Design review of a minibinder against a Ferrimonas DUF2057 protein

The target is a DUF2057 domain-containing protein from Ferrimonas. Its site centres on a beta strand available for backbone pairing, flanked by loops and a helix bearing two arginines.

Target sequence: MKARYWPLMALFCPLAMAGELHLPEGFYATAVNGQAVSPHQNRLNLGSGRQVVTLRYANPYLFHKEFHEVLVSAPLYLVFDASNQHYRISATLPTELEAARRFARDPEFSLTSQQQPIPYQTYRYNQAVNALLSR

Starting binder, 65 residues: QEYYFSKDAEFPILFPYDGVSFYAEAEGESPEFDAFDPDGNPHRFRLLEFDEEDDVFSMRVRRLD

This is the structural model for those sequences.
């Protein structure tokens, strides 16, 4: 009896072994390592080692009273090596429509853990294909 | 099947509206679609304008309900 339950308890005990990624306003994720995630999640569970997070910028500000201008970037593939740490994406977002359009073409952000920069790569679909072919 | 999950629809799309973040999971029947608030409640929107230029997806939307 005891031996049968001990392995099951061990399987569930380390639920928080993986790291976490916090997203700022204006960025959302659609997938982590190919697994879909809710776009409302601003805290993502990561695995260990190389992580691939599919991100998009979406303008968080209202630029017009009469209608809402939605601006969304193409998918960005964030790639970095993760451990059991708390990671944070940060960005300085534009507050004017034309600046937001320019930002959406090539969104810029930083990745940190414990306020220290973390090495990472960002790919667009075409860049991801080229990177795979060039390996 | 593709009626609801077009490859031209780059879903899910998250957007702010009146201080609330909505997401659209799938393209609706044009020109209207549903988008969900953080609690999962659906709301009805109308697509007024759509454009895709320089890898930027832009829409103008209006809430109907």
């Amino acid at each position: 009896m005891k031996a049968r339950y001990w392995p099951l308890m061990a399987l569930f005990c380390p639920l928080a072994m993986a790291g976490e990624l916090h997203l700022p306003e204006g960025f959302y994720a659609t997938a982590v390592n190919g697994q879909a995630v809710s776009p409302h999640q601003n805290r993502l569970n990561l695995g260990s080692g190389r992580q691939v997070v599919t991100l998009r910028y979406a303008n968080p500000y209202l630029f017009h009273k009469e209608f809402h201008e939605v601006l969304v970037s193409a998918p960005l593939y964030l790639v970095f090596d993760a451990s059991n740490q708390h990671y944070r994406i940060s960005a300085t977002l534009p507050t004017e429509l034309e600046a937001a359009r320019r930002f959406a073409r090539d969104p810029e952000f930083s990745l940190t853990s414990q306020q220290q920069p973390i090495p990472y790569q960002t790919y667009r679909y075409n860049q991801a294909v080229n990177a795979l072919l060039s390996r | 099947q593709e009626y609801y999950f077009s490859k031209d629809a780059e879903f899910p799309i998250l957007f702010p509206y009146d201080g609330v973040s909505f997401y659209a999971e799938a393209e609706g029947e044009s020109p209207e679609f549903d988008a969900f608030d953080p609690d999962g409640n659906p709301h009805r929107f109308r697509l007024l304008e759509f454009d895709e230029e320089d890898d930027v997806f832009s829409m103008r939307v209006r809430r109907l309900d």

In the starting design, the binder's fifth strand pairs with the target stretch from His68 to Ala74, beside the target's helical Arg101, Ala104 and Arg105. The binder's first two strands and nearby loops meet target Tyr28, Pro39 and His40. All structures and binding effects here come from computation, not measurement. Each design makes one replacement in the running best, initially the starting binder.

1. Provided D55E is present, the binder's predicted hold on the target stays about the same. Binder Asp55, in a loop, rests against target Ala74 and shares a backbone hydrogen bond with it. Glutamate keeps the bond and trades the packing for a salt bridge to target Arg124, apparently an even exchange. The starting design remains the running best.

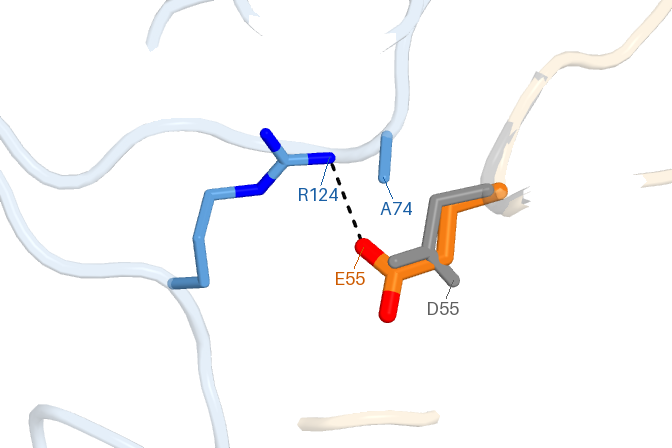
D55E near target Ala74 and Arg124, with the old side chain gray, the new one orange and target residues blue. Dashes in these pictures mark polar contacts in a single prediction; the text counts only contacts that most of the models share.

2. Here is what P12T does to this binder: it sharply lowers predicted affinity. Binder Pro12 sits in a loop against target Thr30 and Pro39, its backbone hydrogen-bonded to target Tyr28. The threonine design cannot be placed reliably, so its contacts are unknown. Proline's rigid ring may both shape the loop and fill this patch, and it stays.

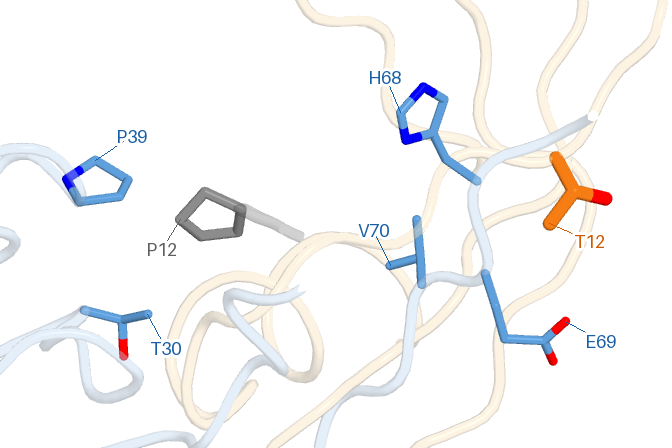
P12T, with the variant laid onto the earlier design's pose, near target Thr30, Pro39 and His68 to Val70.

3. With F57W, predicted binding improves. Binder Phe57, on the fifth strand, pairs with target Val72 through the backbone and also leans against it. Tryptophan keeps only the pairing, while neighbouring binder Ser58 gains a hydrogen bond to target Arg101. The benefit may therefore be indirect, through a local adjustment of the strand. F57W enters the running best.

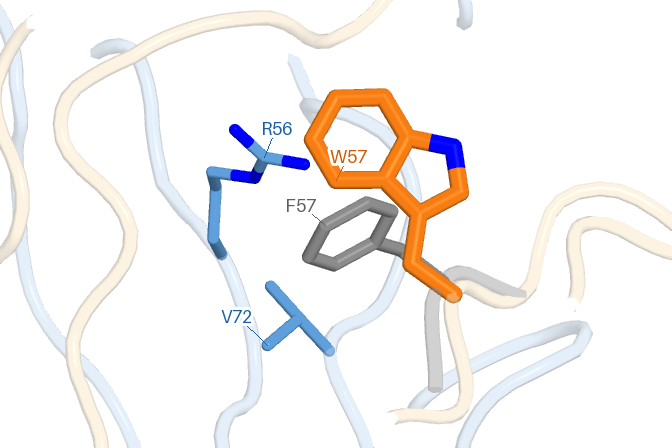
F57W with target Arg56 and Val72.

4. Owing to D54E, the complex is expected to weaken. Binder Asp54, in the loop before the fifth strand, lies against target Arg105 and forms a salt bridge with it. Glutamate preserves the bridge but loses the packing, and the binder sits differently. With charge unchanged, the extra methylene probably spoils a close fit. Asp54 stays.

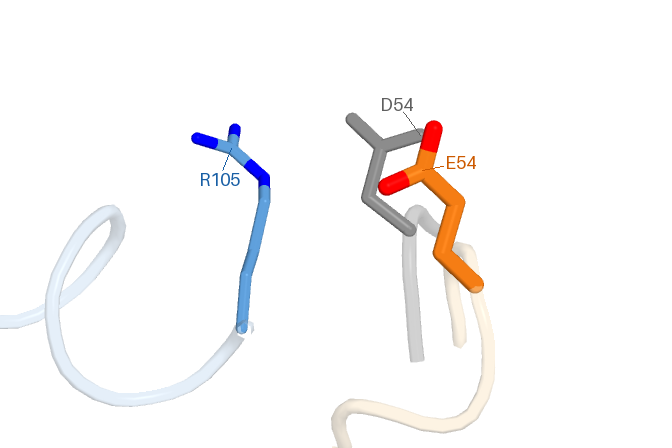
D54E with target Arg105.

5. D54I: a worse binder, by prediction. Isoleucine gives up both of the aspartate's interactions with target Arg105 and finds no lasting partner. The binder shifts, and its Glu53 bridges to that arginine without making up the loss. Both replacements suggest that position 54 suits a side chain that is short as well as acidic, so Asp54 is retained.

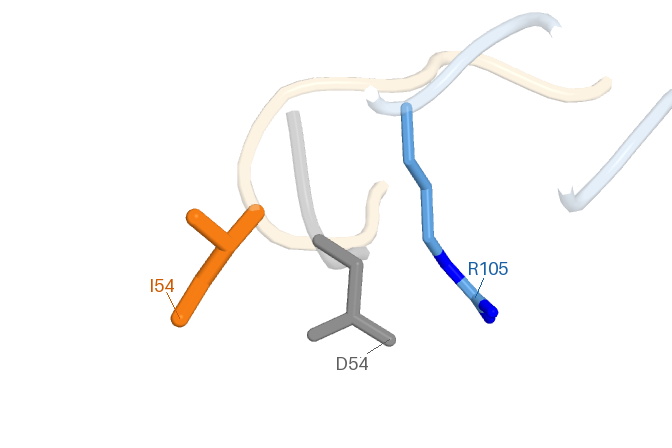
D54I with target Arg105.

6. Provided M59F is present, the modelled grip is essentially unchanged. Binder Met59, on the fifth strand, meets target Val70 through both backbone pairing and packing. Phenylalanine does the same and also reaches target Val72. Either hydrophobic side chain seems to cover this surface adequately, and the running best keeps methionine.

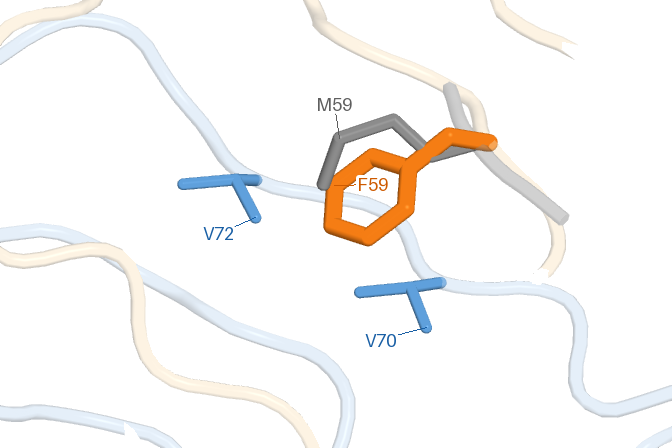
M59F with target Val70 and Val72.

7. Here is what W57Y does: it raises predicted affinity. Tyrosine maintains the backbone bond to target Val72 and restores the packing that tryptophan lacks, while the backbone of binder Pro12 gains a hydrogen bond to target Arg56. Packing cannot be the whole explanation, since phenylalanine has it too and ranks below both. A ring with a polar group may suit this position. Tyr57 is carried forward.

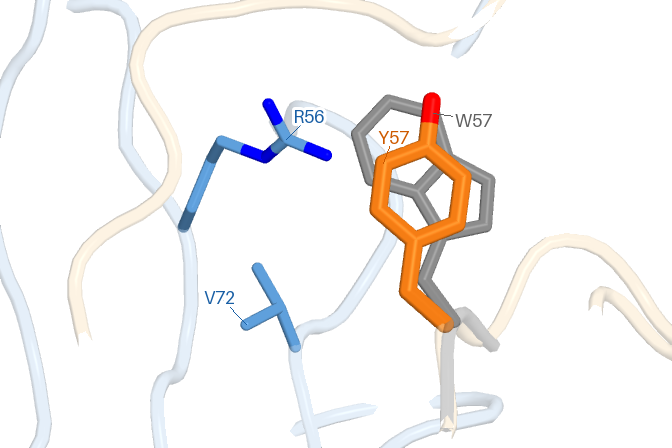
W57Y with target Arg56 and Val72.

8. With P16K, computed binding improves. Binder Pro16, on the first strand, touches target Asn59 and Pro60, whereas lysine forms a salt bridge with target Glu25. Target His40 also changes hydrogen-bond partners, from the backbone of binder Ser21 to those of binder Phe36 and Asp37. The charge pair plausibly helps, as may relieving a strand of proline. Lys16 joins the running best.

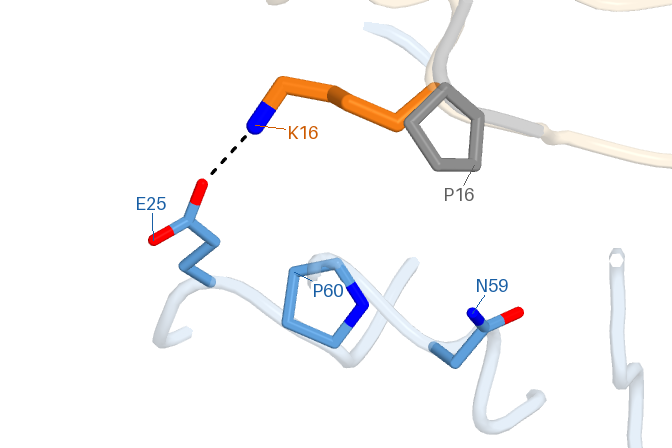
P16K with target Glu25, Asn59 and Pro60.

9. After D18L, the complex is predicted to stay about as stable as before. Binder Asp18, in a loop, hydrogen-bonds to target His68 through backbone and side chain, while leucine simply rests against it. Elsewhere, binder Leu14 and Asp55 gain contacts as binder Tyr57 and Val61 lose some. These changes appear to cancel, and Asp18 stays.

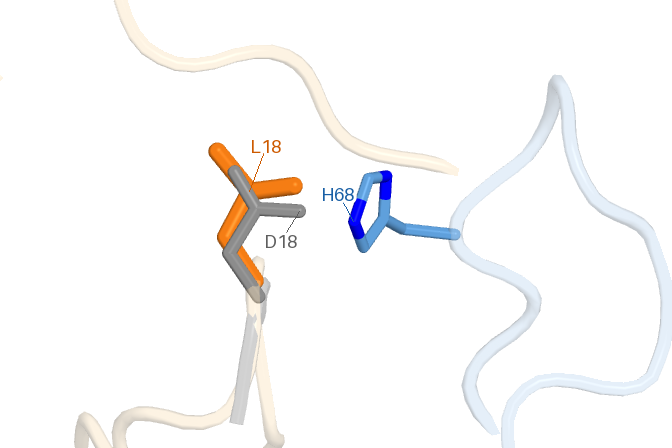
D18L with target His68.

10. S58R: no real change in predicted binding. Binder Ser58, on the fifth strand, hydrogen-bonds to target Glu69 and Arg101. Arginine instead lies along target Glu69 and Leu71 and forms a salt bridge with the glutamate. It also brings positive charge close to target Arg101, which may offset the gain. Serine is kept.

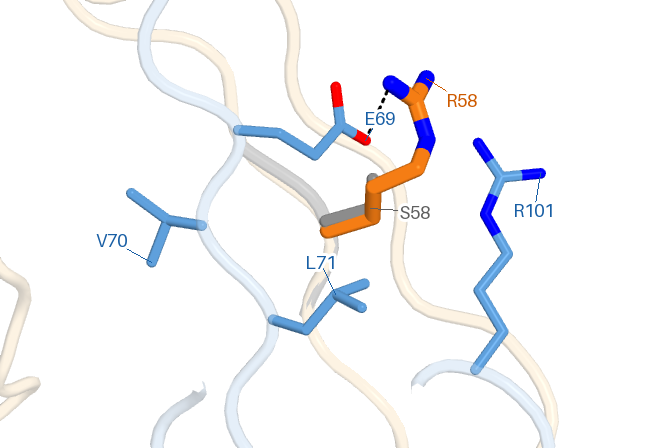
S58R with target Glu69, Val70, Leu71 and Arg101.

11. When F15H is present, the binder's hold is expected to loosen greatly. Binder Phe15, on the first strand, presses against target Val70, but histidine makes no consistent target contact. Binder Glu10, Pro12 and Asp18 lose interactions too. The smaller, more polar ring probably covers the valine poorly and unsettles the surrounding segment. Phe15 stays.

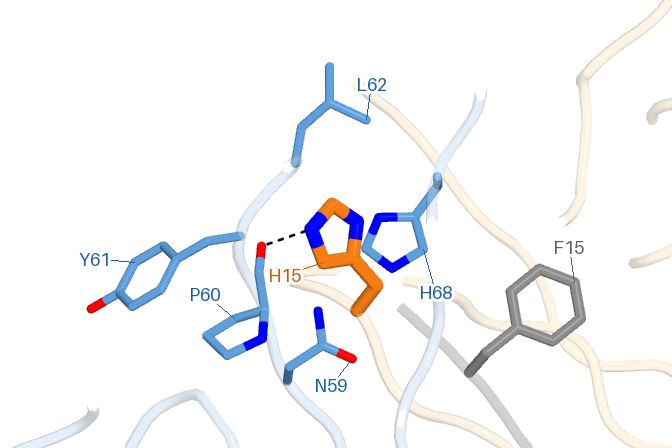
F15H, with the old binder laid onto the new pose, near target Asn59 to Leu62 and His68.

12. Here is what F36Y does: it leaves predicted affinity about level. Binder residue 36, on the third strand, hydrogen-bonds to target His40 through its backbone with either ring. The added hydroxyl finds no target partner, which likely explains the indifference. The running best is unchanged.

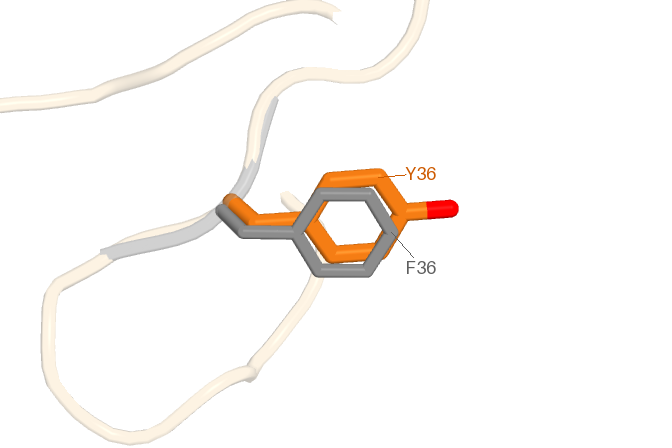
F36Y, with no target residue close enough to be drawn.

13. With V56D, modelled binding weakens severely. Binder Val56, on the fifth strand, nestles against target Ala104 and Arg105. Aspartate touches only the alanine and forms no salt bridge with the arginine. Among other rearrangements, binder Asp54 loses its packing against that arginine, though binder Glu53 gains a bridge to it. Despite its positive charge, this helix seems to need a nonpolar partner here. Val56 stays.

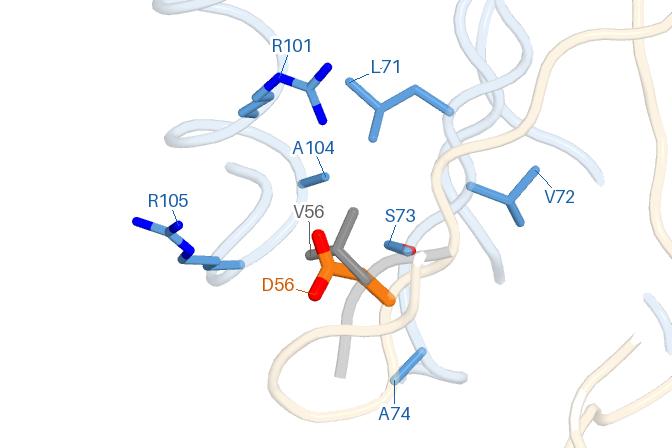
V56D with target Leu71 to Ala74, Arg101, Ala104 and Arg105.

14. Owing to M59E, the predicted complex becomes much weaker. Glutamate retains the backbone bond to target Val70 but loses methionine's packing there. Binder Val61 now touches that valine, while binder Phe36, Asp37 and Asp54 lose contacts. Since phenylalanine is tolerated, the likely cost is placing a charge against a hydrophobic surface. Met59 is retained.

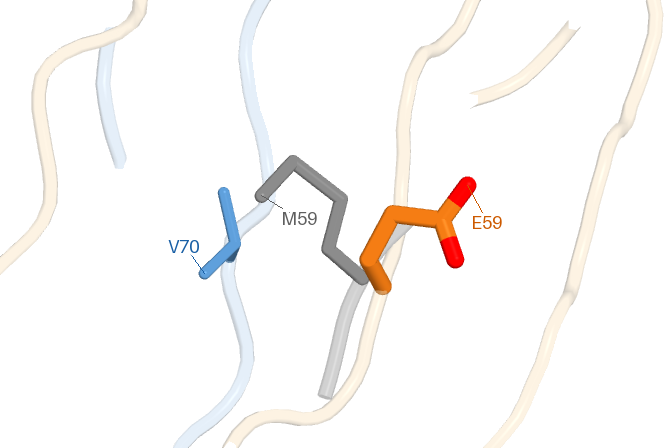
M59E with target Val70.

15. S58V: much the same binding, as computed. Valine exchanges serine's hydrogen bonds to target Glu69 and Arg101 for nonpolar contact with target Leu71. Binder Glu53 gains a salt bridge to target Arg101, and binder Pro12 loses its bond to target Arg56. Position 58 appears to accept quite different chemistries, and serine stays.

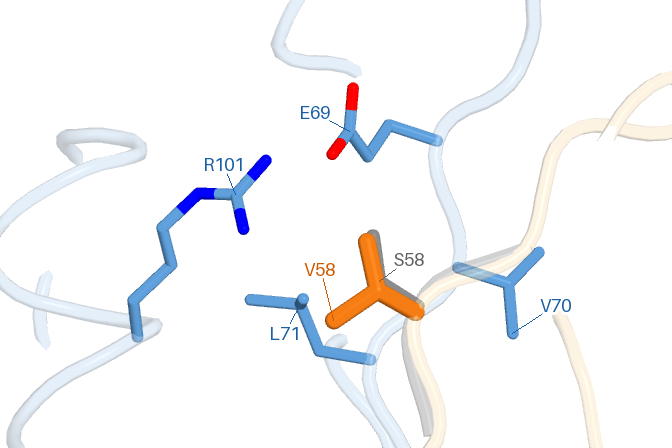
S58V with target Glu69, Val70, Leu71 and Arg101.

16. Provided E10D is present, the predicted hold remains steady. Either acid at this binder loop position touches target Pro75 and bonds through its backbone to target Arg56, so length seems to matter little. Binder Tyr57 loses its packing against target Val72 without evident cost. The running best keeps Glu10.

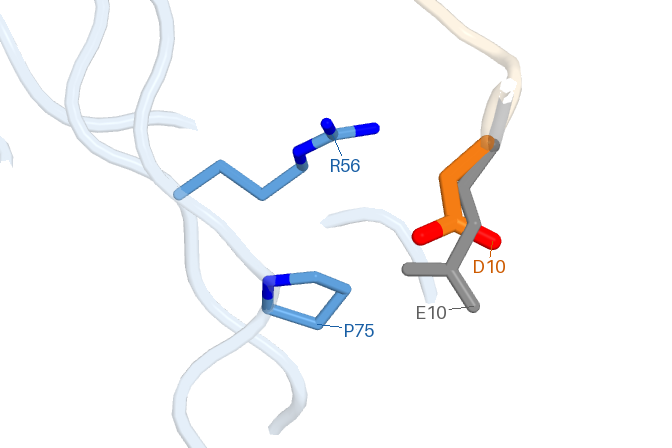
E10D with target Arg56 and Pro75.

17. Here is what Y23W does: it lowers predicted affinity. Binder Tyr23, on the second strand, lies against target Pro39 and His40, and tryptophan touches the same residues. The contacts do not explain the drop, although the bulkier ring may fit less well. Tyr23 stays.

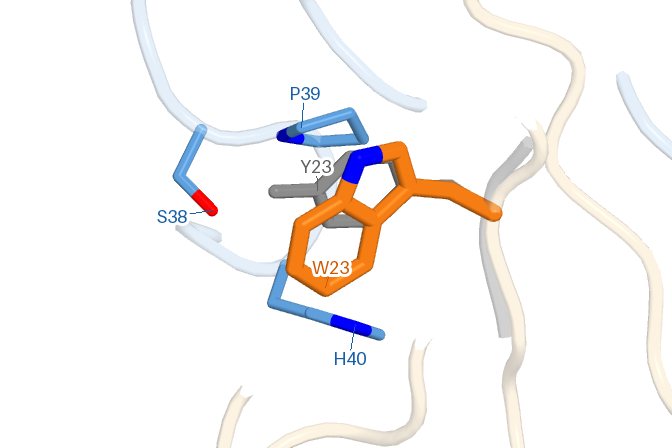
Y23W with target Ser38, Pro39 and His40.

The best design overall is design 8, which differs from the start by P16K and F57Y. It is predicted to bind far better than the starting binder, and its interface is modelled with confidence.

Final sequence: QEYYFSKDAEFPILFKYDGVSFYAEAEGESPEFDAFDPDGNPHRFRLLEFDEEDDVYSMRVRRLD

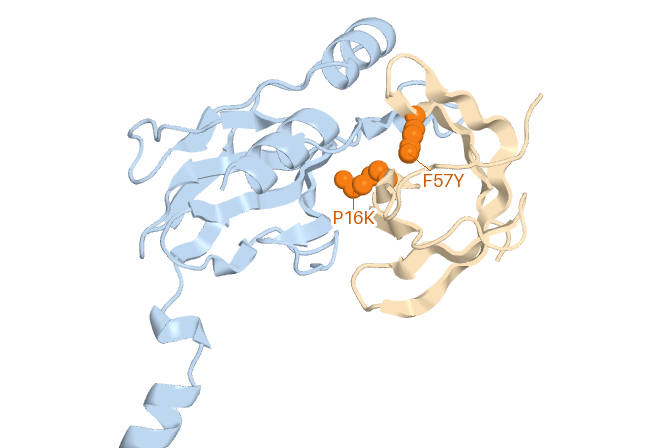
The whole final complex, with the target pale blue, the binder pale orange and the side chains that differ from the start as orange spheres.

The predictions favor a binder that pairs its backbone with target His68, Val70, Val72 and Ala74 and supports that pairing with hydrophobic side chains. On the binder, this means phenylalanine at 15 and methionine or phenylalanine at 59 over target Val70, valine at 56 against the target helix, and tyrosine ahead of tryptophan or phenylalanine at 57.

Around this core, they favor binder Pro12 and Tyr23 against target Pro39, binder Lys16 opposite target Glu25, and the short binder Asp54 beside target Arg105. Binder positions 10, 18, 36, 55 and 58 tolerate the replacements tried. The predictions argue most strongly against an acid at binder position 56 or 59, histidine at 15 and threonine at 12, and also against a larger side chain at 54 or tryptophan at 23.